# Side-chain swaps in a nanobody against ClpS

The target is the bacterial ATP-dependent Clp protease adapter protein ClpS.

Target sequence: MSIKDLTIEKTKTRLKEPKKYKVVMYNDDFTPMDFVVYILVNIFRKKHDDATNIMMKVHKEGSAVVGTYSYDIAVTKVEKANFLAKEEGFPFKIKVQEA

Starting nanobody, numbered sequentially along the chain: QVQLVESGGGLVQAGDSLRLSCAASGRTSGILSMGWFRQAPGKERERVASITLRRGITDYADSVKGRFTISRDNAKRTLYLQMNTLKPEDTAVYYCAAGDVDSTTYWGQGTQVTVSS

Modelled complex:
């Protein structure tokens, strides 16, 4: 790798630092707490205690940030979560937002 | 908009049973879940029981598990709550509710249930 290539790569990395996106989960009156914890553990890879804390925050505050990811990862996780919720018939809502 | 009207509340003795009904009318497209909530004086409203409309998946508050049963009649657009072994702690205004695809909740006017010792 030439010095020029290394310099370009570092410059591109700094200029192209991945834009981060937050995933926000919203409260609703019907989706069971166990389903919310299931989504957080199995799709968002939260430890059970962290998932419970996020779920309680969603309930108490109306919404909570689940995590921050690159765009493609955030969209993939949100789409999978929304798909599972629709399969069960819950009015579950989770969205990608710019951080 | 969906409109919800509760009936079947009243005054009963501890240990009695009571059946609440909720008639749904108007626009029901997009409704995913229905349920019963209750609010006692000076307390926050709490979910008692819920059911999903497609698959019939139920969820119950711990305080009513084994005593209350939620059910629905799709043909009559009616939601039921069978309340058995009633306790004074069950005294509250009971609300029928429906949740739509946008997570909006629609509420009935409520029906009073009073359980005397």
């Amino acid at each position: 790798m030439s010095i020029k290539d290394l310099t370009i790569e570092k410059t591109k990395t700094r200029l192209k630092e991945p834009k981060k996106y937050k995933v926000v989960m919203y409260n609703d009156d019907f989706t069971p707490m166990d389903f919310v914890v299931y989504i957080l553990v199995n799709i968002f890879r939260k430890k059970h205690d962290d998932a419970t804390n996020i779920m309680m925050k969603v309930h108490k505050e109306g919404s909570a940030v689940v995590g921050t990811y690159s765009y493609d990862i955030a969209v993939t996780k949100v789409e999978k979560a929304n798909f599972l919720a629709k399969e069960e018939g819950f009015p579950f809502k989770i969205k990608v937002q710019e951080a | 908009q969906v409109q919800l009207v509760e009936s079947g509340g009243g005054l009963v003795q501890a240990g009695d049973s009571l059946r609440l009904s909720c008639a749904a009318s108007g626009r029901t497209s997009g409704i995913l879940s229905m349920g019963w909530f209750r609010q006692a004086p000076g307390k926050e409203r709490e979910r008692v029981a819920s059911i999903t409309l497609r698959r019939g998946i139920t969820d119950y508050a711990d305080s009513v598990k084994g005593r209350f049963t939620i059910s629905r009649d799709n043909a009559k657009r009616t939601l039921y709550l069978q309340m058995n072994t009633l306790k004074p702690e069950d005294t509250a205004v009971y609300y029928c509710a429906a949740g739509d695809v946008d997570s909006t909740t629609y509420w009935g006017q409520g029906t009073q249930v009073t359980v005397s010792s």

All structures and binding changes here are computed predictions, not experimental observations.

## Gly99 to Leu and Ser103 to Tyr

In the binder's CDR3 loop, Gly99 grazes the target's Phe30, and Ser103 hydrogen-bonds to the target backbone at Pro91. What happens when both grow?

Predicted binding is weaker, so the starting sequence remains the working design. The complex cannot be modelled reliably, leaving no contacts to explain the result or separate the swaps.

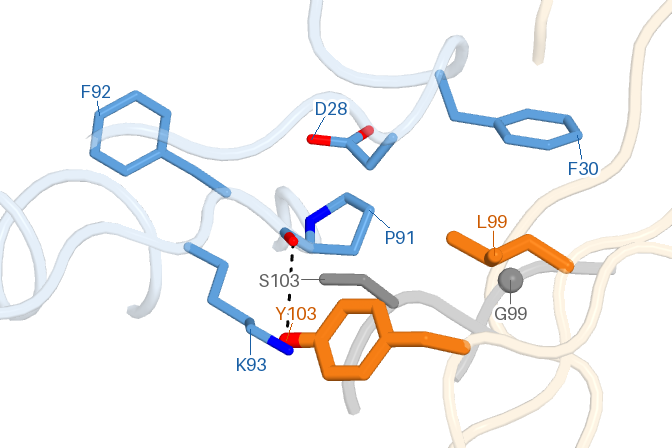
Gly99 to Leu and Ser103 to Tyr, with old side chains gray, new ones orange, and target residues, including Phe30 and Pro91, blue. Throughout, dashed lines are the polar contacts of just the one model drawn; the text counts only contacts that most of the models share.

## Asp102 to Ile

Asp102, in CDR3, lightly contacts the target's Lys93. How does a hydrophobic replacement fare?

The swap is predicted to be deleterious and is dropped. The binder's placement is uncertain, so lost attraction to Lys93 is only a guess.

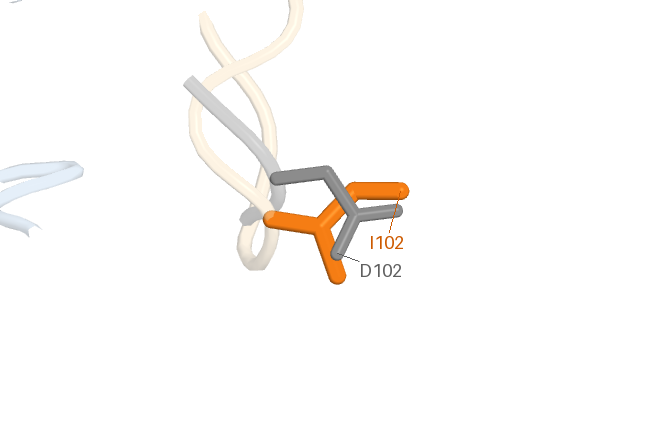
Asp102 to Ile, with no target residue near enough to draw.

## Leu32 to Ile

Leu32, in CDR1, rests against the target's Pro91. Does moving its branch point matter?

Predicted binding is stronger, and Ile32 enters the working design. It touches the target's Phe90 as well as Pro91, suggesting that branching nearer the backbone fits these rings better.

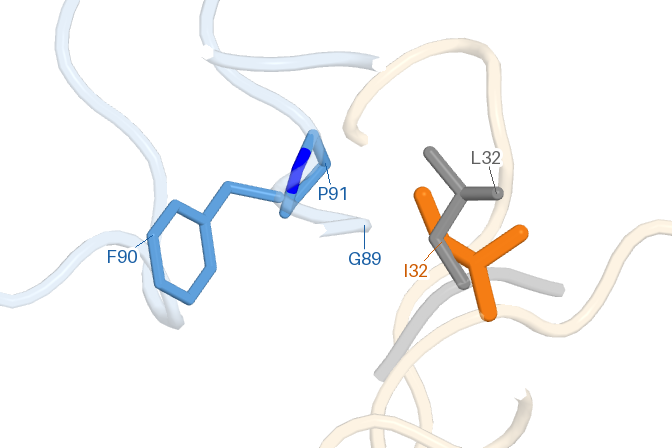
Leu32 to Ile beside target Gly89, Phe90 and Pro91.

## Ser33 to Ile

Ser33, in CDR1, touches the target's Phe30 and hydrogen-bonds to its backbone at Gly89. What comes of trading the hydroxyl for more hydrocarbon?

The trade is predicted to be beneficial and is kept. Ile33 contacts target Phe30, Phe90 and Pro91, and covering this nonpolar patch probably outweighs the lost hydrogen bond.

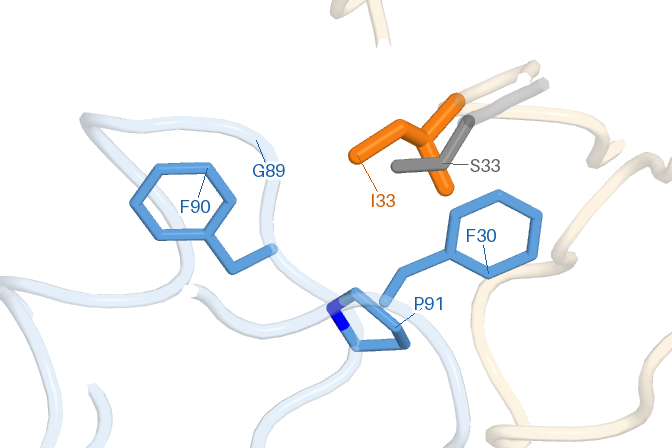
Ser33 to Ile with target Phe30, Gly89, Phe90 and Pro91.

## Gly99 to Ala

The binder's Gly99 only skims the target's Phe30. What does adding a methyl group do?

It weakens predicted binding, so glycine stays. Ala99 meets target Phe30 and Pro91, and binder Ser50 and Ala97 also reach Phe30. However, binder Thr105 loses its hydrogen bond and packing with target Asp29, suggesting that even a methyl displaces CDR3.

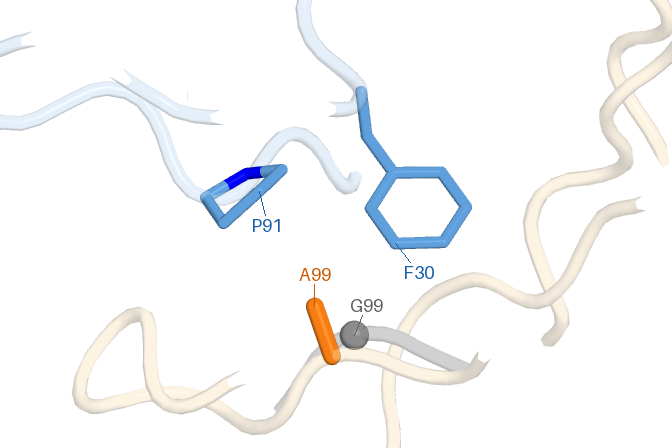
Gly99 to Ala near target Phe30 and Pro91.

## Ile33 to Ala

The binder's Ile33 spans target Phe30, Phe90 and Pro91. How does a smaller nonpolar residue compare?

Predicted binding is weaker, and Ile33 remains. Alanine reaches only Phe30, and a new hydrogen bond from binder Arg47 to the target backbone at Asp29 apparently cannot compensate.

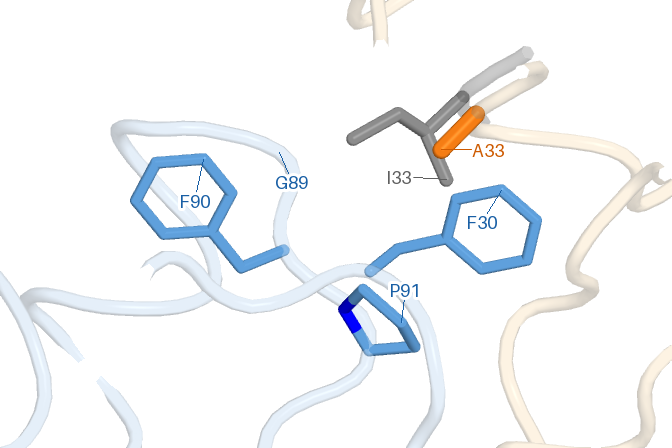
Ile33 to Ala with target Phe30, Phe90 and Pro91.

## Gly99 to Tyr

Lacking a side chain, the binder's Gly99 hardly reaches target Phe30. What if it becomes aromatic?

This swap is predicted to be strongly deleterious and is discarded. Tyr99 lies against target Phe30 and Pro91, but binder Ser103 and Thr105 lose their hydrogen bonds to the target, and binder Ile32 leaves target Phe90. The ring probably pushes neighboring contacts apart.

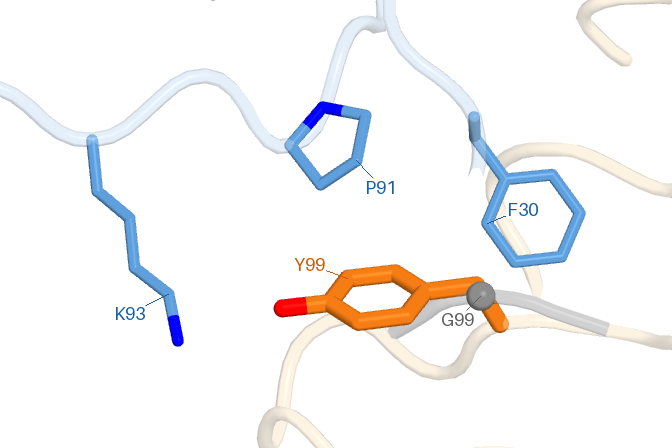
Gly99 to Tyr beside target Phe30, Pro91 and Lys93.

## Arg55 to Lys and Ile57 to Arg

In CDR2, Arg55 forms a salt bridge with the target's Glu88, which Ile57 merely brushes. What follows from swapping both, adding one positive charge overall?

Predicted binding is stronger, and both swaps join the working design. Lys55 keeps the bridge and hydrogen-bonds to the target backbone at Glu87. Arg57 pairs with target Asp34 and Glu88 while leaning on Phe90, and binder Arg54 gains a salt bridge to Glu87. Extra positive charge plausibly suits this acidic patch, though neither swap can be credited alone.

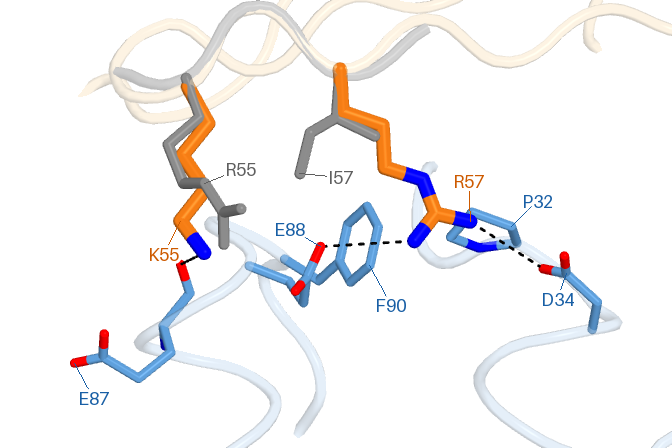
Arg55 to Lys and Ile57 to Arg with target Asp34, Glu87, Glu88 and Phe90.

## Ile33 to Ala, with Lys55 and Arg57 present

The binder's Ile33 still covers target Phe30, Phe90 and Pro91. How does trimming it play out alongside the new salt bridges?

Again the swap is predicted to be deleterious, and Ile33 stays. Ala33 retains only Phe30, while binder Arg54 exchanges its bridge to target Glu87 for a hydrogen bond to the target backbone at Lys86. Charge pairing seems no substitute for nonpolar coverage.

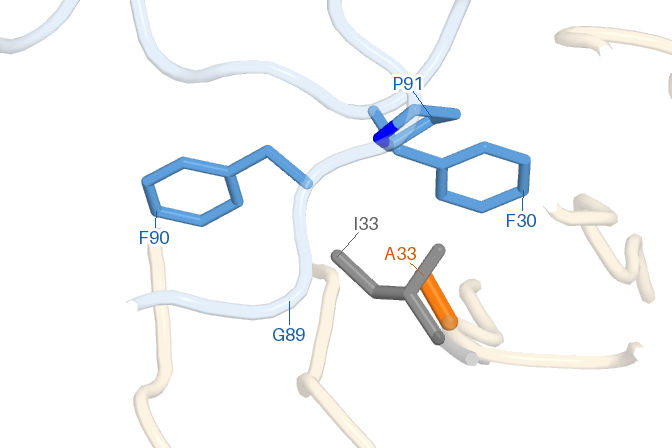
Ile33 to Ala near target Phe30, Gly89, Phe90 and Pro91.

## Asp59 to Ile

Asp59, in CDR2, touches the target's Pro32 and sits near its similarly charged Asp34. What does removing the binder's charge here do?

The change is predicted to be neutral and is not adopted. Ile59 contacts target Phe90 instead and binder Ser50 meets target Phe30, but binder Lys55 loses its bridge to target Glu88. Gains and losses may cancel.

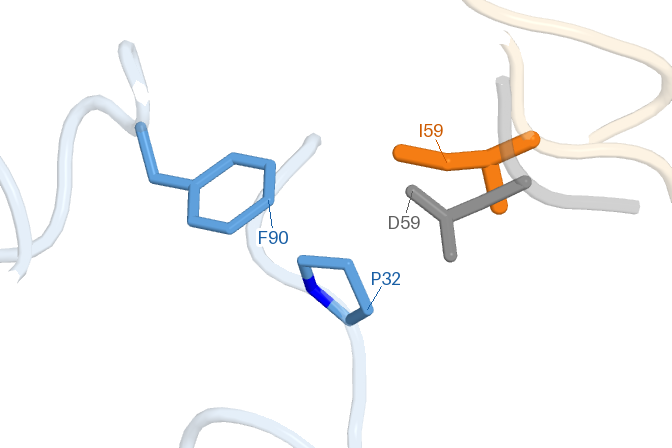
Asp59 to Ile with target Pro32 and Phe90.

## Ser50 to Asp

Ser50, in CDR2, makes faint contact with the target's Phe30. How does a carboxylate fare there?

This design has weaker predicted binding, so serine stays. Asp50 presses against Phe30, probably a poor environment for a charge. Binder Ile33, Lys55 and Asp59 also lose interactions with target Phe90, Glu88 and Pro32, respectively.

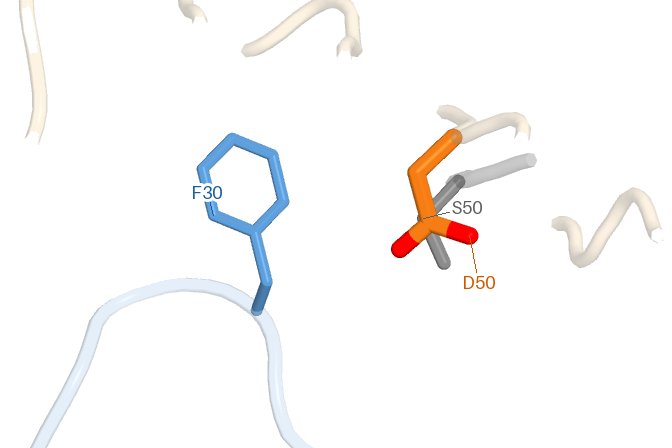
Ser50 to Asp beside target Phe30.

## Ile32 to Tyr

The binder's Ile32 now lies along target Gly89, Phe90 and Pro91. What happens with a ring in its place?

Predicted binding is much weaker, and Ile32 is retained. Tyr32 contacts only Gly89, so its long, flat side chain probably cannot settle where compact isoleucine does.

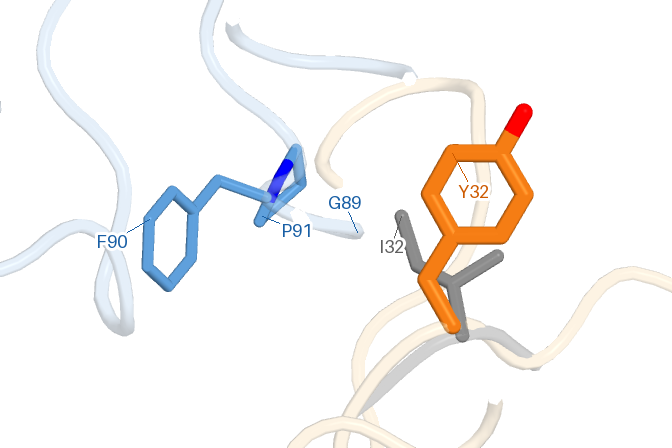
Ile32 to Tyr with target Gly89, Phe90 and Pro91.

## Arg57 to Leu and Thr105 to His

The binder's Arg57 bridges target Asp34 and Glu88 and touches Phe90. Thr105, in CDR3, hydrogen-bonds to target Asp29 and sits against it and Phe30. What is the effect of replacing both?

The pair is predicted to be strongly deleterious and is dropped. His105 preserves threonine's contacts and adds target Asp28, whereas Leu57 only grazes Glu88. The lost salt bridges are the likelier cause, although the swaps are not separated.

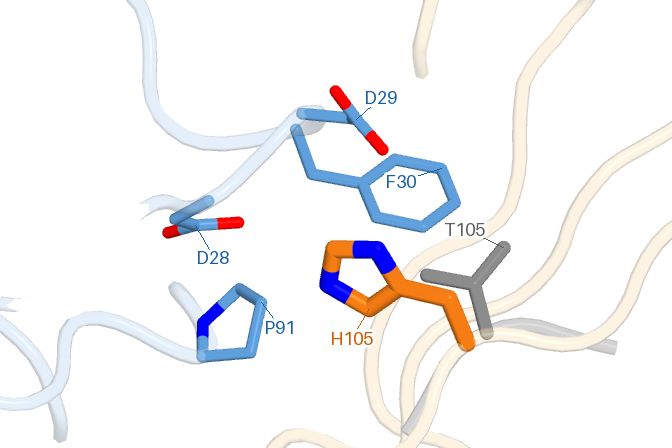
Thr105 to His with target Asp28, Asp29, Phe30 and Pro91.

## Arg54 to Lys and Asp59 to Pro

Arg54, in CDR2, forms a salt bridge with target Glu87 and hydrogen-bonds to its backbone. Binder Asp59 touches target Pro32, near Asp34. How do these swaps add up?

Predicted binding is about the same, and the working design stands. Lys54 keeps the bridge without the backbone bond, and Pro59 still touches Pro32. Binder Ser50 gains target Phe30, while binder Arg57 leaves target Phe90. Reduced repulsion from Asp34 may offset the losses.

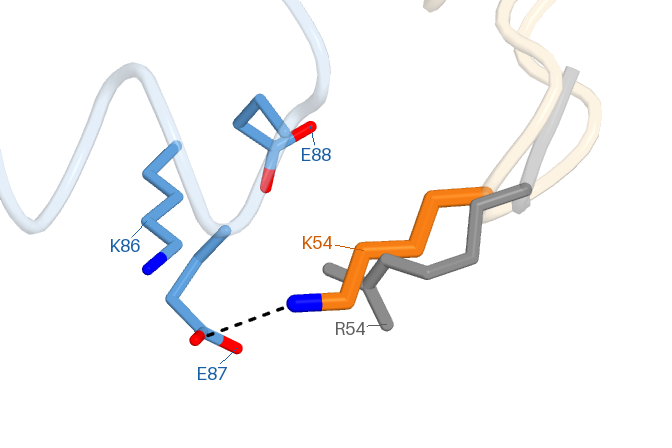
Arg54 to Lys near target Lys86, Glu87 and Glu88.

## Ile33 to Ala and Ser103 to Asn

Binder Ile33 contacts target Phe30, Phe90 and Pro91, and binder Ser103 hydrogen-bonds to that proline's backbone. What if one shrinks while the other grows?

Together they weaken predicted binding, and neither is kept. Asn103 hydrogen-bonds to the target backbone at Asn27 and touches Asp28 and Pro91, while binder Arg47 and Val101 gain hydrogen bonds to the target. Yet Ala33 reaches only Phe30, the probable cause given its effect alone.

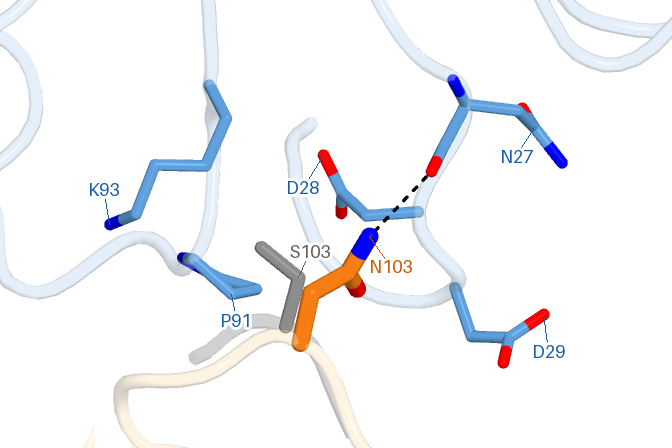
Ser103 to Asn with target Asn27, Asp28 and Pro91.

## Ile32 to Phe and Arg57 to Pro

Binder Ile32 lines target Gly89, Phe90 and Pro91, while binder Arg57 engages target Asp34, Glu88 and Phe90. How do two cyclic replacements compare?

Predicted binding is far weaker, so both are discarded. Phe32 scarcely reaches Gly89, and Pro57 just brushes Glu88. Binder Thr52 loses target Phe90, and binder Arg54 loses both bonds to target Glu87. Poor aromatic fit, lost charge and a proline-distorted CDR2 could all contribute.

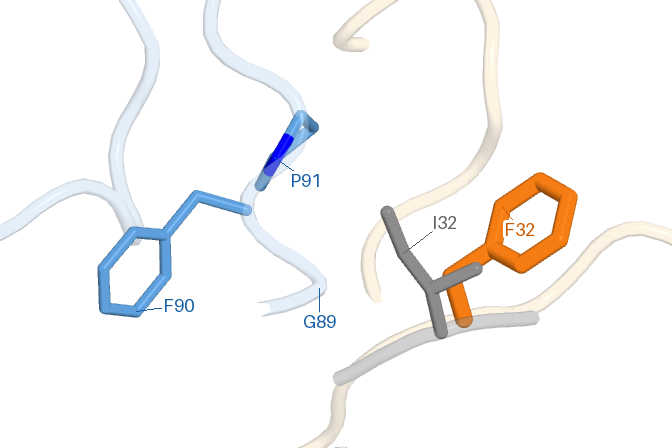
Ile32 to Phe beside target Gly89, Phe90 and Pro91.

## Leu32 to Ile, Ser33 to Ile, Arg55 to Lys and Ile57 to Arg together

The best design carries these four swaps. Its predicted binding is far stronger than the starting nanobody's, and its interface is modelled with confidence.

Final sequence: QVQLVESGGGLVQAGDSLRLSCAASGRTSGIIIMGWFRQAPGKERERVASITLRKGRTDYADSVKGRFTISRDNAKRTLYLQMNTLKPEDTAVYYCAAGDVDSTTYWGQGTQVTVSS

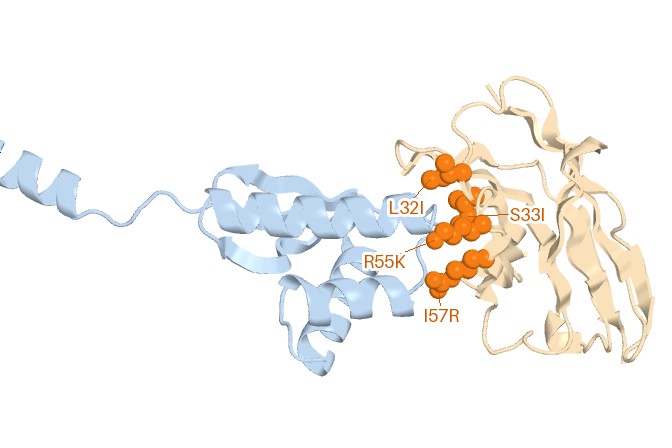
The final complex, with the target pale blue, the binder pale orange and the swapped side chains as orange spheres.

The predictions favor branched, nonpolar isoleucines at binder positions 32 and 33, covering the target's Phe30, Phe90 and Pro91. They also favor positive side chains at 54, 55 and 57, facing the target's Asp34, Glu87 and Glu88. Glycine is preferred at 99, apparently letting binder Ser103 and Thr105 keep their hydrogen bonds to target Pro91 and Asp29. Binder Phe37, Thr52 and Trp107 add packing but are untested, and position 59 seems tolerant.

The predictions disfavor aromatic rings at binder position 32, trimming 33, aspartate at 50 and added bulk at 99. Less certainly, they discourage removing the charge at 57 or 102. A new contact appears worthwhile only when it outweighs what it displaces.